# A minibinder for a Vibrio DUF1801 protein

The target is a DUF1801 domain-containing protein from Vibrio, and the sequence used here may be just one domain of it.

Target sequence: MMIETDSQIENLLSDFKMTNLELFQVITELRKTVKESLPTIEEAVKYGGLVFLKEGELLGGIFLRKAFVTMEFSFGNELQDPNNLLEGTGKFRRNIKFRNLDDIDTKLAKYYIEQVYT

Its binding site is a patch of strands and the loops around them, mixing aromatic and aliphatic side chains with charged ones. The binder is an 85-residue minibinder that meets this patch mainly through its first two helices and the loop between them.

Starting design: MKKQYRFYDAALMGISGGDGPDSVYEAIAVEAAIEFGLSIEELDEFIAYLDREVADTDDEDERHIARILRGMRGQYAAYVARQQQ

Structure prediction before any mutation:
Amino acid sequence: MMIETDSQIENLLSDFKMTNLELFQVITELRKTVKESLPTIEEAVKYGGLVFLKEGELLGGIFLRKAFVTMEFSFGNELQDPNNLLEGTGKFRRNIKFRNLDDIDTKLAKYYIEQVYT
Amino acid sequence: MKKQYRFYDAALMGISGGDGPDSVYEAIAVEAAIEFGLSIEELDEFIAYLDREVADTDDEDERHIARILRGMRGQYAAYVARQQQ
Repeated sequence: MMIETDSQIENLLSDFKMTNLELFQVITELRKTVKESLPTIEEAVKYGGLVFLKEGELLGGIFLRKAFVTMEFSFGNELQDPNNLLEGTGKFRRNIKFRNLDDIDTKLAKYYIEQVYT
Repeated sequence: MKKQYRFYDAALMGISGGDGPDSVYEAIAVEAAIEFGLSIEELDEFIAYLDREVADTDDEDERHIARILRGMRGQYAAYVARQQQ
């Protein structure tokens, strides 16, 4: 899994980079934040993006769109959201849209990512 | 969590906010349906459920995924049929 998954991740990121360099840089920075905040998180390429799992449970993912990167939280309803930055009206899933690197800080990506295990 | 909710979370995760051609998202929905082992009957029940929800909502993501699931049904049914050969 890890060796094959690493190759799939490299291919996905290469495709993102060729598609949109600026948003690829957003994806790379978000991925770095996830791995630093959640050091035991598992990564996989699924559903057209980079997904994050713990013990086989899908917890979230990072997906390229034409004008933004969306970061998805499978159990986003459980995250503290004092600044009302989470989007989505479903029972569980929430997301945040990042249009550039500055959004990572101004939309508090690390704050939400750190809560994923809790 | 029920299989249907896990399928929906996975499919919507890949489809939400998507602005590419429907065929891309139909393939994603098929991927999720395969992952969670949906029967055609389960898929049809879920499509019917979404069609009722969409009638009462302005949620663009729900309308989008409902359209995608209707569009992918035929190819998923063909996949399921091939697995039974």

No experiment backs what follows, since structures and binding outcomes alike are computed. Each step edits the working design, the best so far, and is judged against it.

## Helix 2 and the nearby loops

Step 1 is Ile28Met, in the binder's helix 2, and it comes out behind in the prediction. Both side chains pack against target Tyr47, so the contacts do not explain the drop. Branched isoleucine may simply hold its shape against the ring better than flexible methionine.

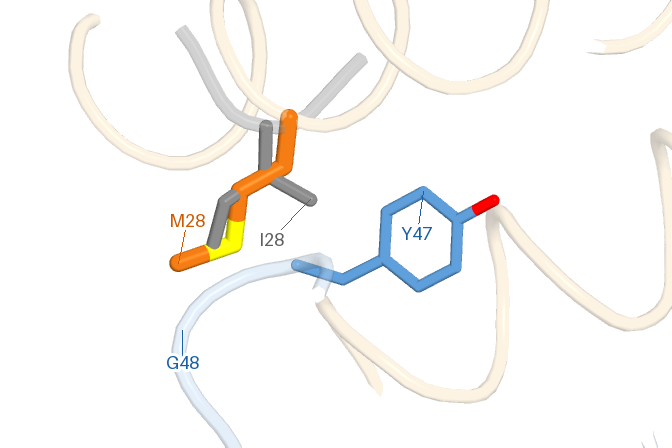
Ile28Met beside target Tyr47 and Gly48, with the old side chain gray, the new one orange and target residues blue, as in the other close-ups. These views use one predicted model apiece and draw its polar contacts as dashes; the text counts only contacts that most of the models share.

In step 2, Ser16Thr in the loop after helix 1 sends computed binding down. Threonine keeps the backbone hydrogen bond to target Arg65 and even adds a hydrogen bond to target Arg93. Its branch close to the backbone may suit this loop poorly enough to outweigh the gain.

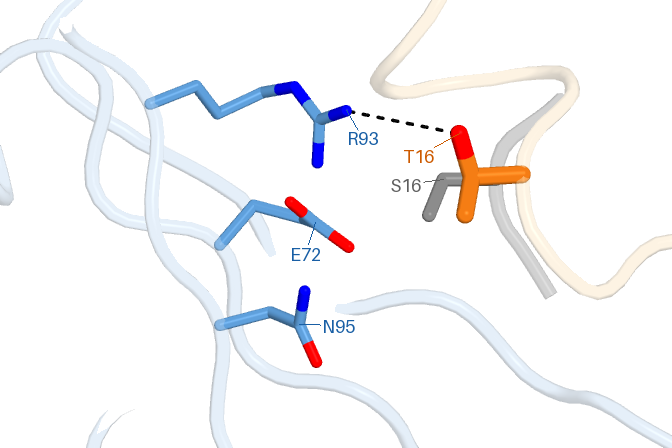
Ser16Thr with target Glu72, Arg93 and Asn95.

Step 3 pairs Glu35Leu in helix 2 with Asp59Glu in a more distant loop, and comes out far behind in the prediction. Leucine cannot form the salt bridge to target Lys46 and only grazes Tyr47, while Glu59 loses the hydrogen bond to target Thr89. Binder Met1 also leaves target Phe75. The lost charge pair is a plausible cause, but the edits are not tested separately.

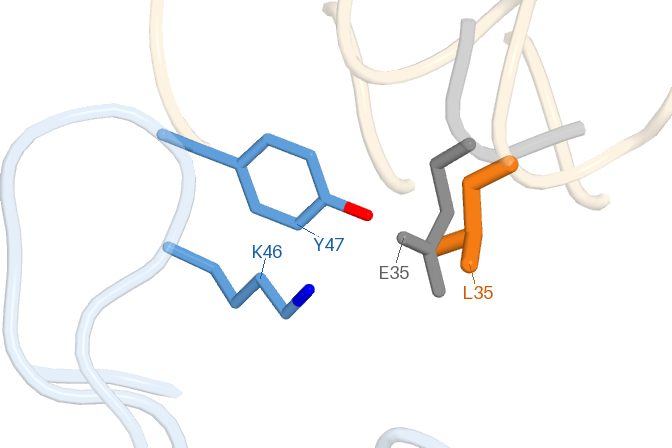
Glu35Leu with target Lys46 and Tyr47.

With Glu31Ile in step 4, computed binding goes down. Glu31, in helix 2, lies against target Tyr47 and hydrogen-bonds to its backbone, whereas isoleucine makes no lasting contact. The position seems to need glutamate's reach and polar tip.

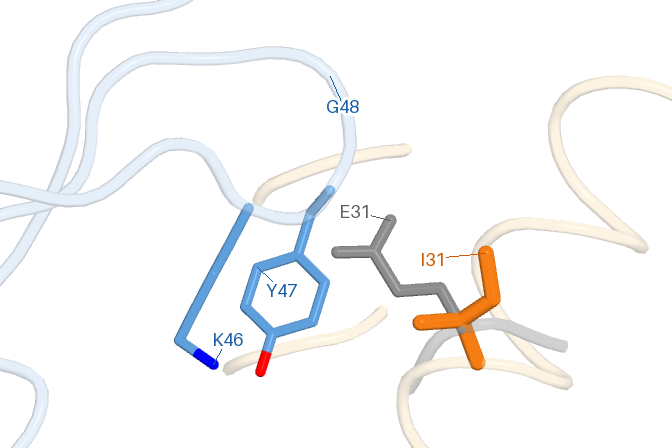
Glu31Ile with target Lys46, Tyr47 and Gly48.

## Helix 1 and its neighbors

Step 5, Leu12Val in helix 1, leaves the prediction about level. The smaller valine still packs against target Arg93, suggesting that leucine's full length is unnecessary. Binder Asp59 loses its hydrogen bond to target Thr89 without evident cost. The working design keeps leucine.

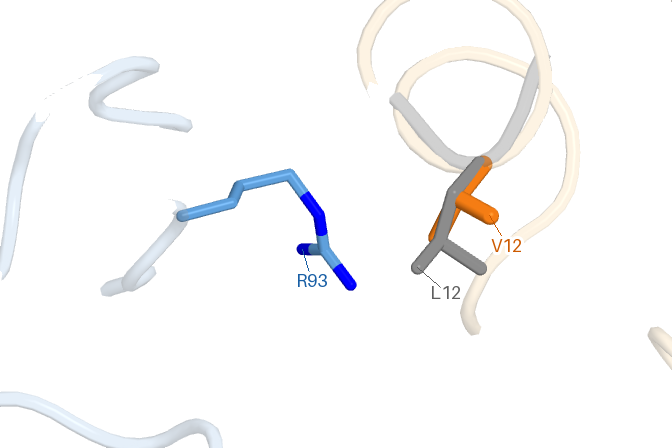
Leu12Val with target Arg93.

Step 6 combines Arg6Phe in helix 1 with Glu31Pro in helix 2, and computed binding goes down sharply. The salt bridge from Arg6 to target Glu57 disappears, as do Glu31's contacts with target Tyr47, and neither replacement settles against the target. The binder shifts its pose, and its Met1 comes off target Phe75. Proline may also distort the helix, though the loss cannot be divided between the edits.

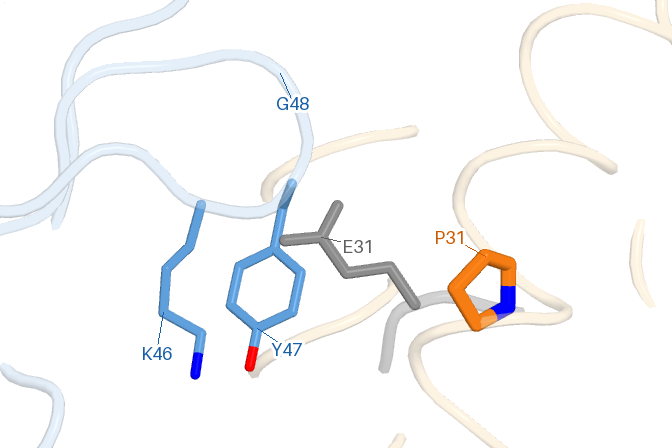
Glu31Pro with target Lys46, Tyr47 and Gly48.

## The loop leaving helix 1

Gly17Arg, step 7, comes out behind in the prediction. Glycine only brushes target Arg65 and Phe68. Arginine forms a salt bridge with target Glu72, hydrogen-bonds to Asn95 and, through its backbone, to Arg65, and packs against Phe68, Asn95 and Lys97. However, it also brings positive charge close to target Arg93 and Lys97. Elsewhere, binder Asp19 gains packing on Arg65, but Met1 loses target Phe75 and Ala32 loses target Tyr47. Repulsion and the disturbed packing probably outweigh the new contacts.

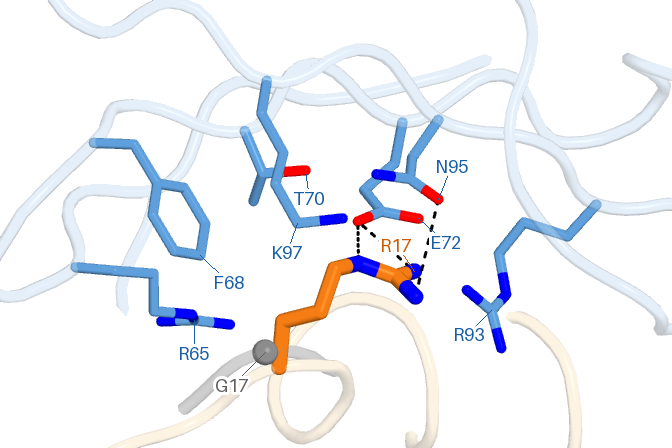
Gly17Arg with target Arg65, Phe68, Thr70, Glu72, Arg93, Asn95 and Lys97.

Computed binding goes down with Ser16Val in step 8. The backbone hydrogen bond to target Arg65 survives, while binder Asp59 lets go of target Thr89. Valine and threonine both branch at the beta carbon, so their shared result points toward shape as the problem.

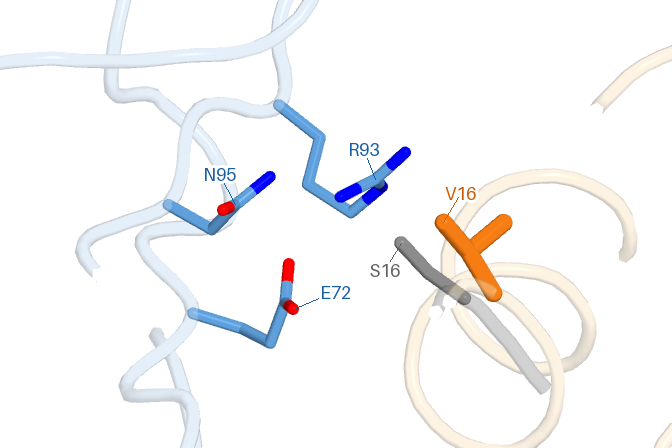
Ser16Val with target Glu72, Arg93 and Asn95.

Step 9 makes Gly14Asp at the end of helix 1 and falls far behind in the prediction. Glycine's backbone hydrogen-bonds to target Arg65, but with aspartate the binder cannot be placed reliably at all. There may be no room for a side chain here, even one whose charge complements arginine.

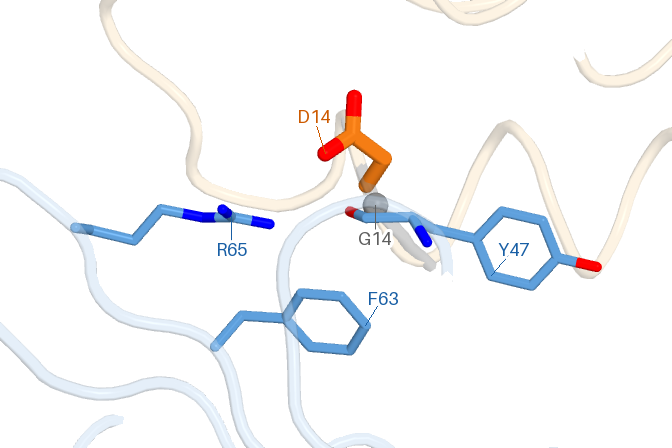
Gly14Asp with target Tyr47, Phe63 and Arg65.

## The binding faces of the two helices

Step 10 brings Asp9Leu and Leu12Thr together in helix 1, and computed binding goes up. Leu9 gives up aspartate's hydrogen bond to target Ser74 but packs against both Ser74 and Phe75. Thr12 keeps the packing on target Arg93 and adds a hydrogen bond to it. A nonpolar group beside an aromatic ring and a hydroxyl beside arginine both make chemical sense, and neither can be credited alone.

Elsewhere, binder Ser16 gains a hydrogen bond to target Glu72, and Asp59 engages target Thr89 more closely. Helix 2 loosens, losing Glu31's hydrogen bond and Ala32's packing at target Tyr47. Both edits enter the working design.

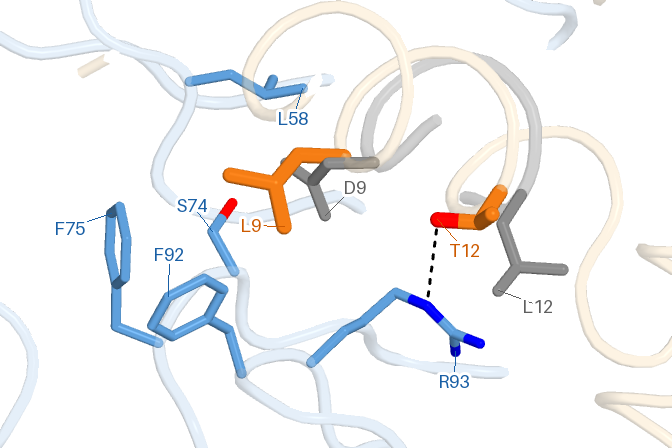
Asp9Leu and Leu12Thr with target Leu58, Ser74, Phe75, Phe92 and Arg93.

In step 11, Glu35Asp comes out ahead in the prediction and is carried forward. Aspartate keeps the salt bridge to target Lys46 and the hydrogen bond to Tyr47 that glutamate makes in the working design, and also packs against Tyr47. Binder Glu31 now pairs with Lys46 and regains the Tyr47 backbone, and Ala32 returns to that tyrosine. The shorter acid probably lets helix 2 sit closer. That appears to outweigh losing Leu9's packing on target Ser74, Ser16's bond to Glu72 and Asp59's bond to the Thr89 backbone.

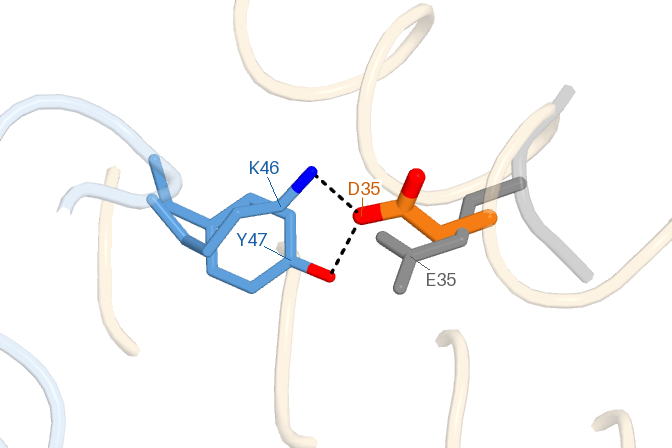
Glu35Asp with target Lys46 and Tyr47.

Val30Leu, step 12, makes no real difference to computed binding and is not kept. Although this position is in helix 2, neither side chain stays in touch with the target, so the modest change in size has little to act on.

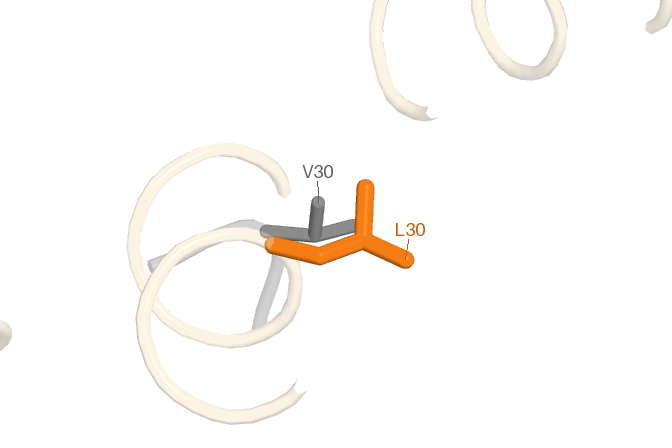
Val30Leu, with no target residue near enough to be drawn.

Step 13 is Tyr5Glu in helix 1, and computed binding goes up. Tyrosine hardly reaches target Lys91, whereas glutamate forms a salt bridge with it, the likely source of the gain. Binder Leu9 also moves from target Phe75 to Ser74 and Arg93. Glu5 joins the working design.

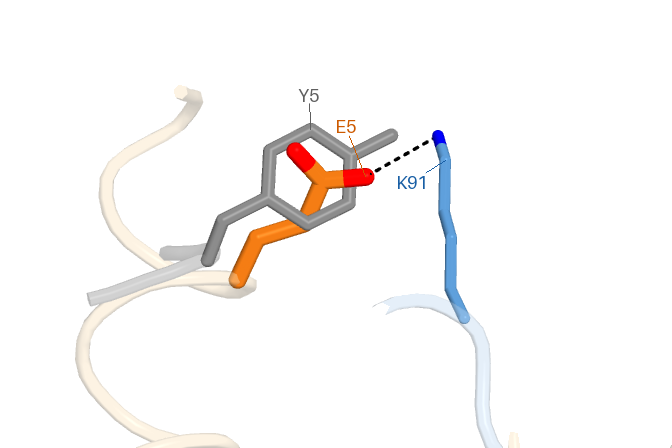
Tyr5Glu with target Lys91.

## Around target Arg65, Phe92 and Arg93

The prediction holds steady for Asp19Trp in step 14. Aspartate, in the loop between the first two helices, hydrogen-bonds to target Lys66 and packs against it. Tryptophan drops those bonds and lies against both Arg65 and Lys66. Binder Met13 gains a backbone hydrogen bond to Arg65, while Leu9 leaves target Arg93. Broader packing seems only to repay the lost polar contacts, and Asp19 stays.

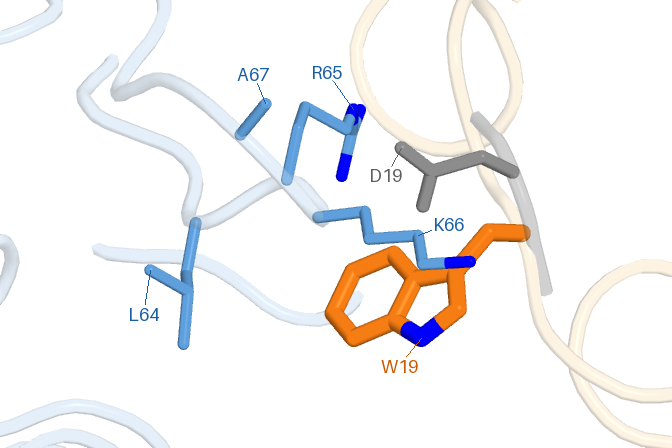
Asp19Trp with target Leu64, Arg65, Lys66 and Ala67.

Step 15 introduces Met1Phe at the binder's N-terminus and Ala10Phe in helix 1, with computed binding about unchanged. Phe1 covers target Phe75 and Phe92 just as methionine does, and Phe10 extends alanine's packing on target Tyr47 to Leu58. Binder Leu9 trades target Arg93 for Phe92, and Met13 picks up Arg93. The two rings are accommodated but together bring no clear advantage, so neither is kept.

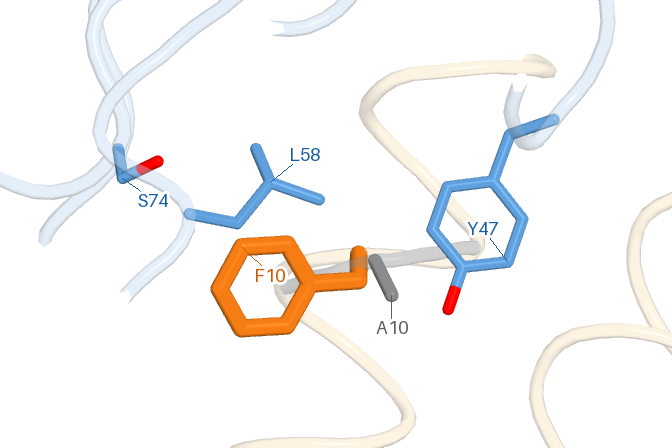
Ala10Phe with target Tyr47, Leu58 and Ser74.

Ser16Glu, in step 16, comes out level in the prediction. Glutamate preserves the backbone hydrogen bond to target Arg65 and adds a salt bridge to Arg93. Binder Met13 gains contacts with both arginines, while Leu9 loses Arg93. Glutamate has no beta branch, which may be why it is tolerated where threonine and valine are not, although those were tried in an earlier design. Serine remains.

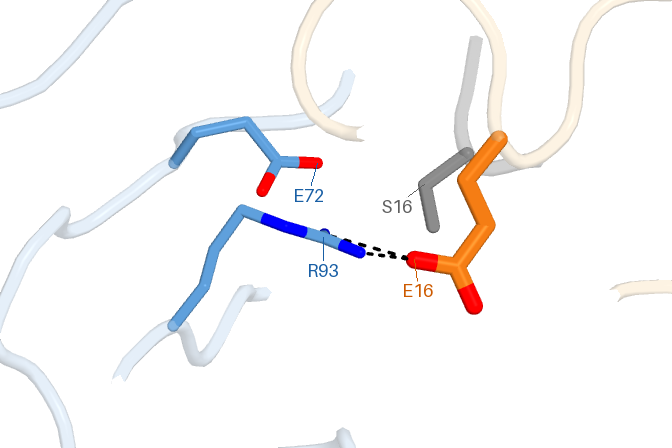
Ser16Glu with target Glu72 and Arg93.

Step 17, Asp61Glu in helix 4, leaves computed binding much as it was and is not adopted. Aspartate has no steady contact with the target, while the longer glutamate reaches Arg93 to form a salt bridge. Fixing a flexible side chain in place may cost about as much as the bridge returns.

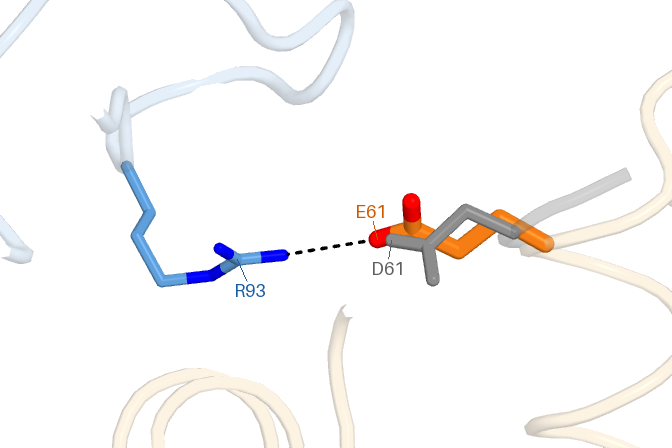
Asp61Glu with target Arg93.

## What the target wants from a binder

The best design is the one from step 13, carrying Tyr5Glu, Asp9Leu, Leu12Thr and Glu35Asp. It comes out far ahead of the start in the prediction, and its interface is modelled with confidence.

Final design: MKKQERFYLAATMGISGGDGPDSVYEAIAVEAAIDFGLSIEELDEFIAYLDREVADTDDEDERHIARILRGMRGQYAAYVARQQQ

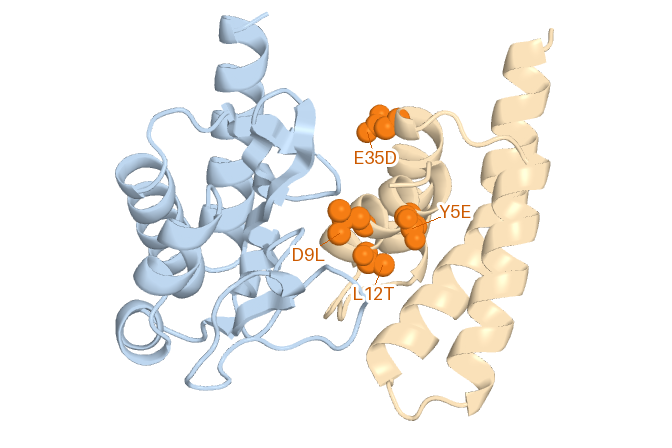
The final complex, with the target pale blue, the binder pale orange and side chains that differ from the start as orange spheres.

The predictions favor a nonpolar center bordered by well-placed charges. Binder Met13, never varied, rests on target Leu58, Gly60, Phe63, Glu72 and Ser74, while Met1 covers Phe75 and Phe92. Leucine at binder position 9 and threonine at 12 are favored as a pair, beside target Ser74 and Arg93. Target Tyr47 is surrounded by binder Ala10, Ile28 and Ala32, with isoleucine preferred to methionine at 28.

At the edges, the predictions favor glutamate at binder position 31 and the shorter aspartate at 35, both facing target Lys46 and Tyr47, and glutamate at 5 for Lys91. Binder Arg6 pairs with target Glu57, though it is not tested alone. Along target Arg65 and Lys66, the favored design keeps glycine at binder positions 14 and 17, serine at 16 and aspartate at 19.

The changes to avoid, by these predictions, are aspartate at binder position 14, beta-branched residues at 16, arginine at 17 and nonpolar replacements for the acids at 31 and probably 35. Extra contacts do not guarantee a gain, as the added aromatic bulk and the new salt bridges to target Arg93 leave computed binding about where it was.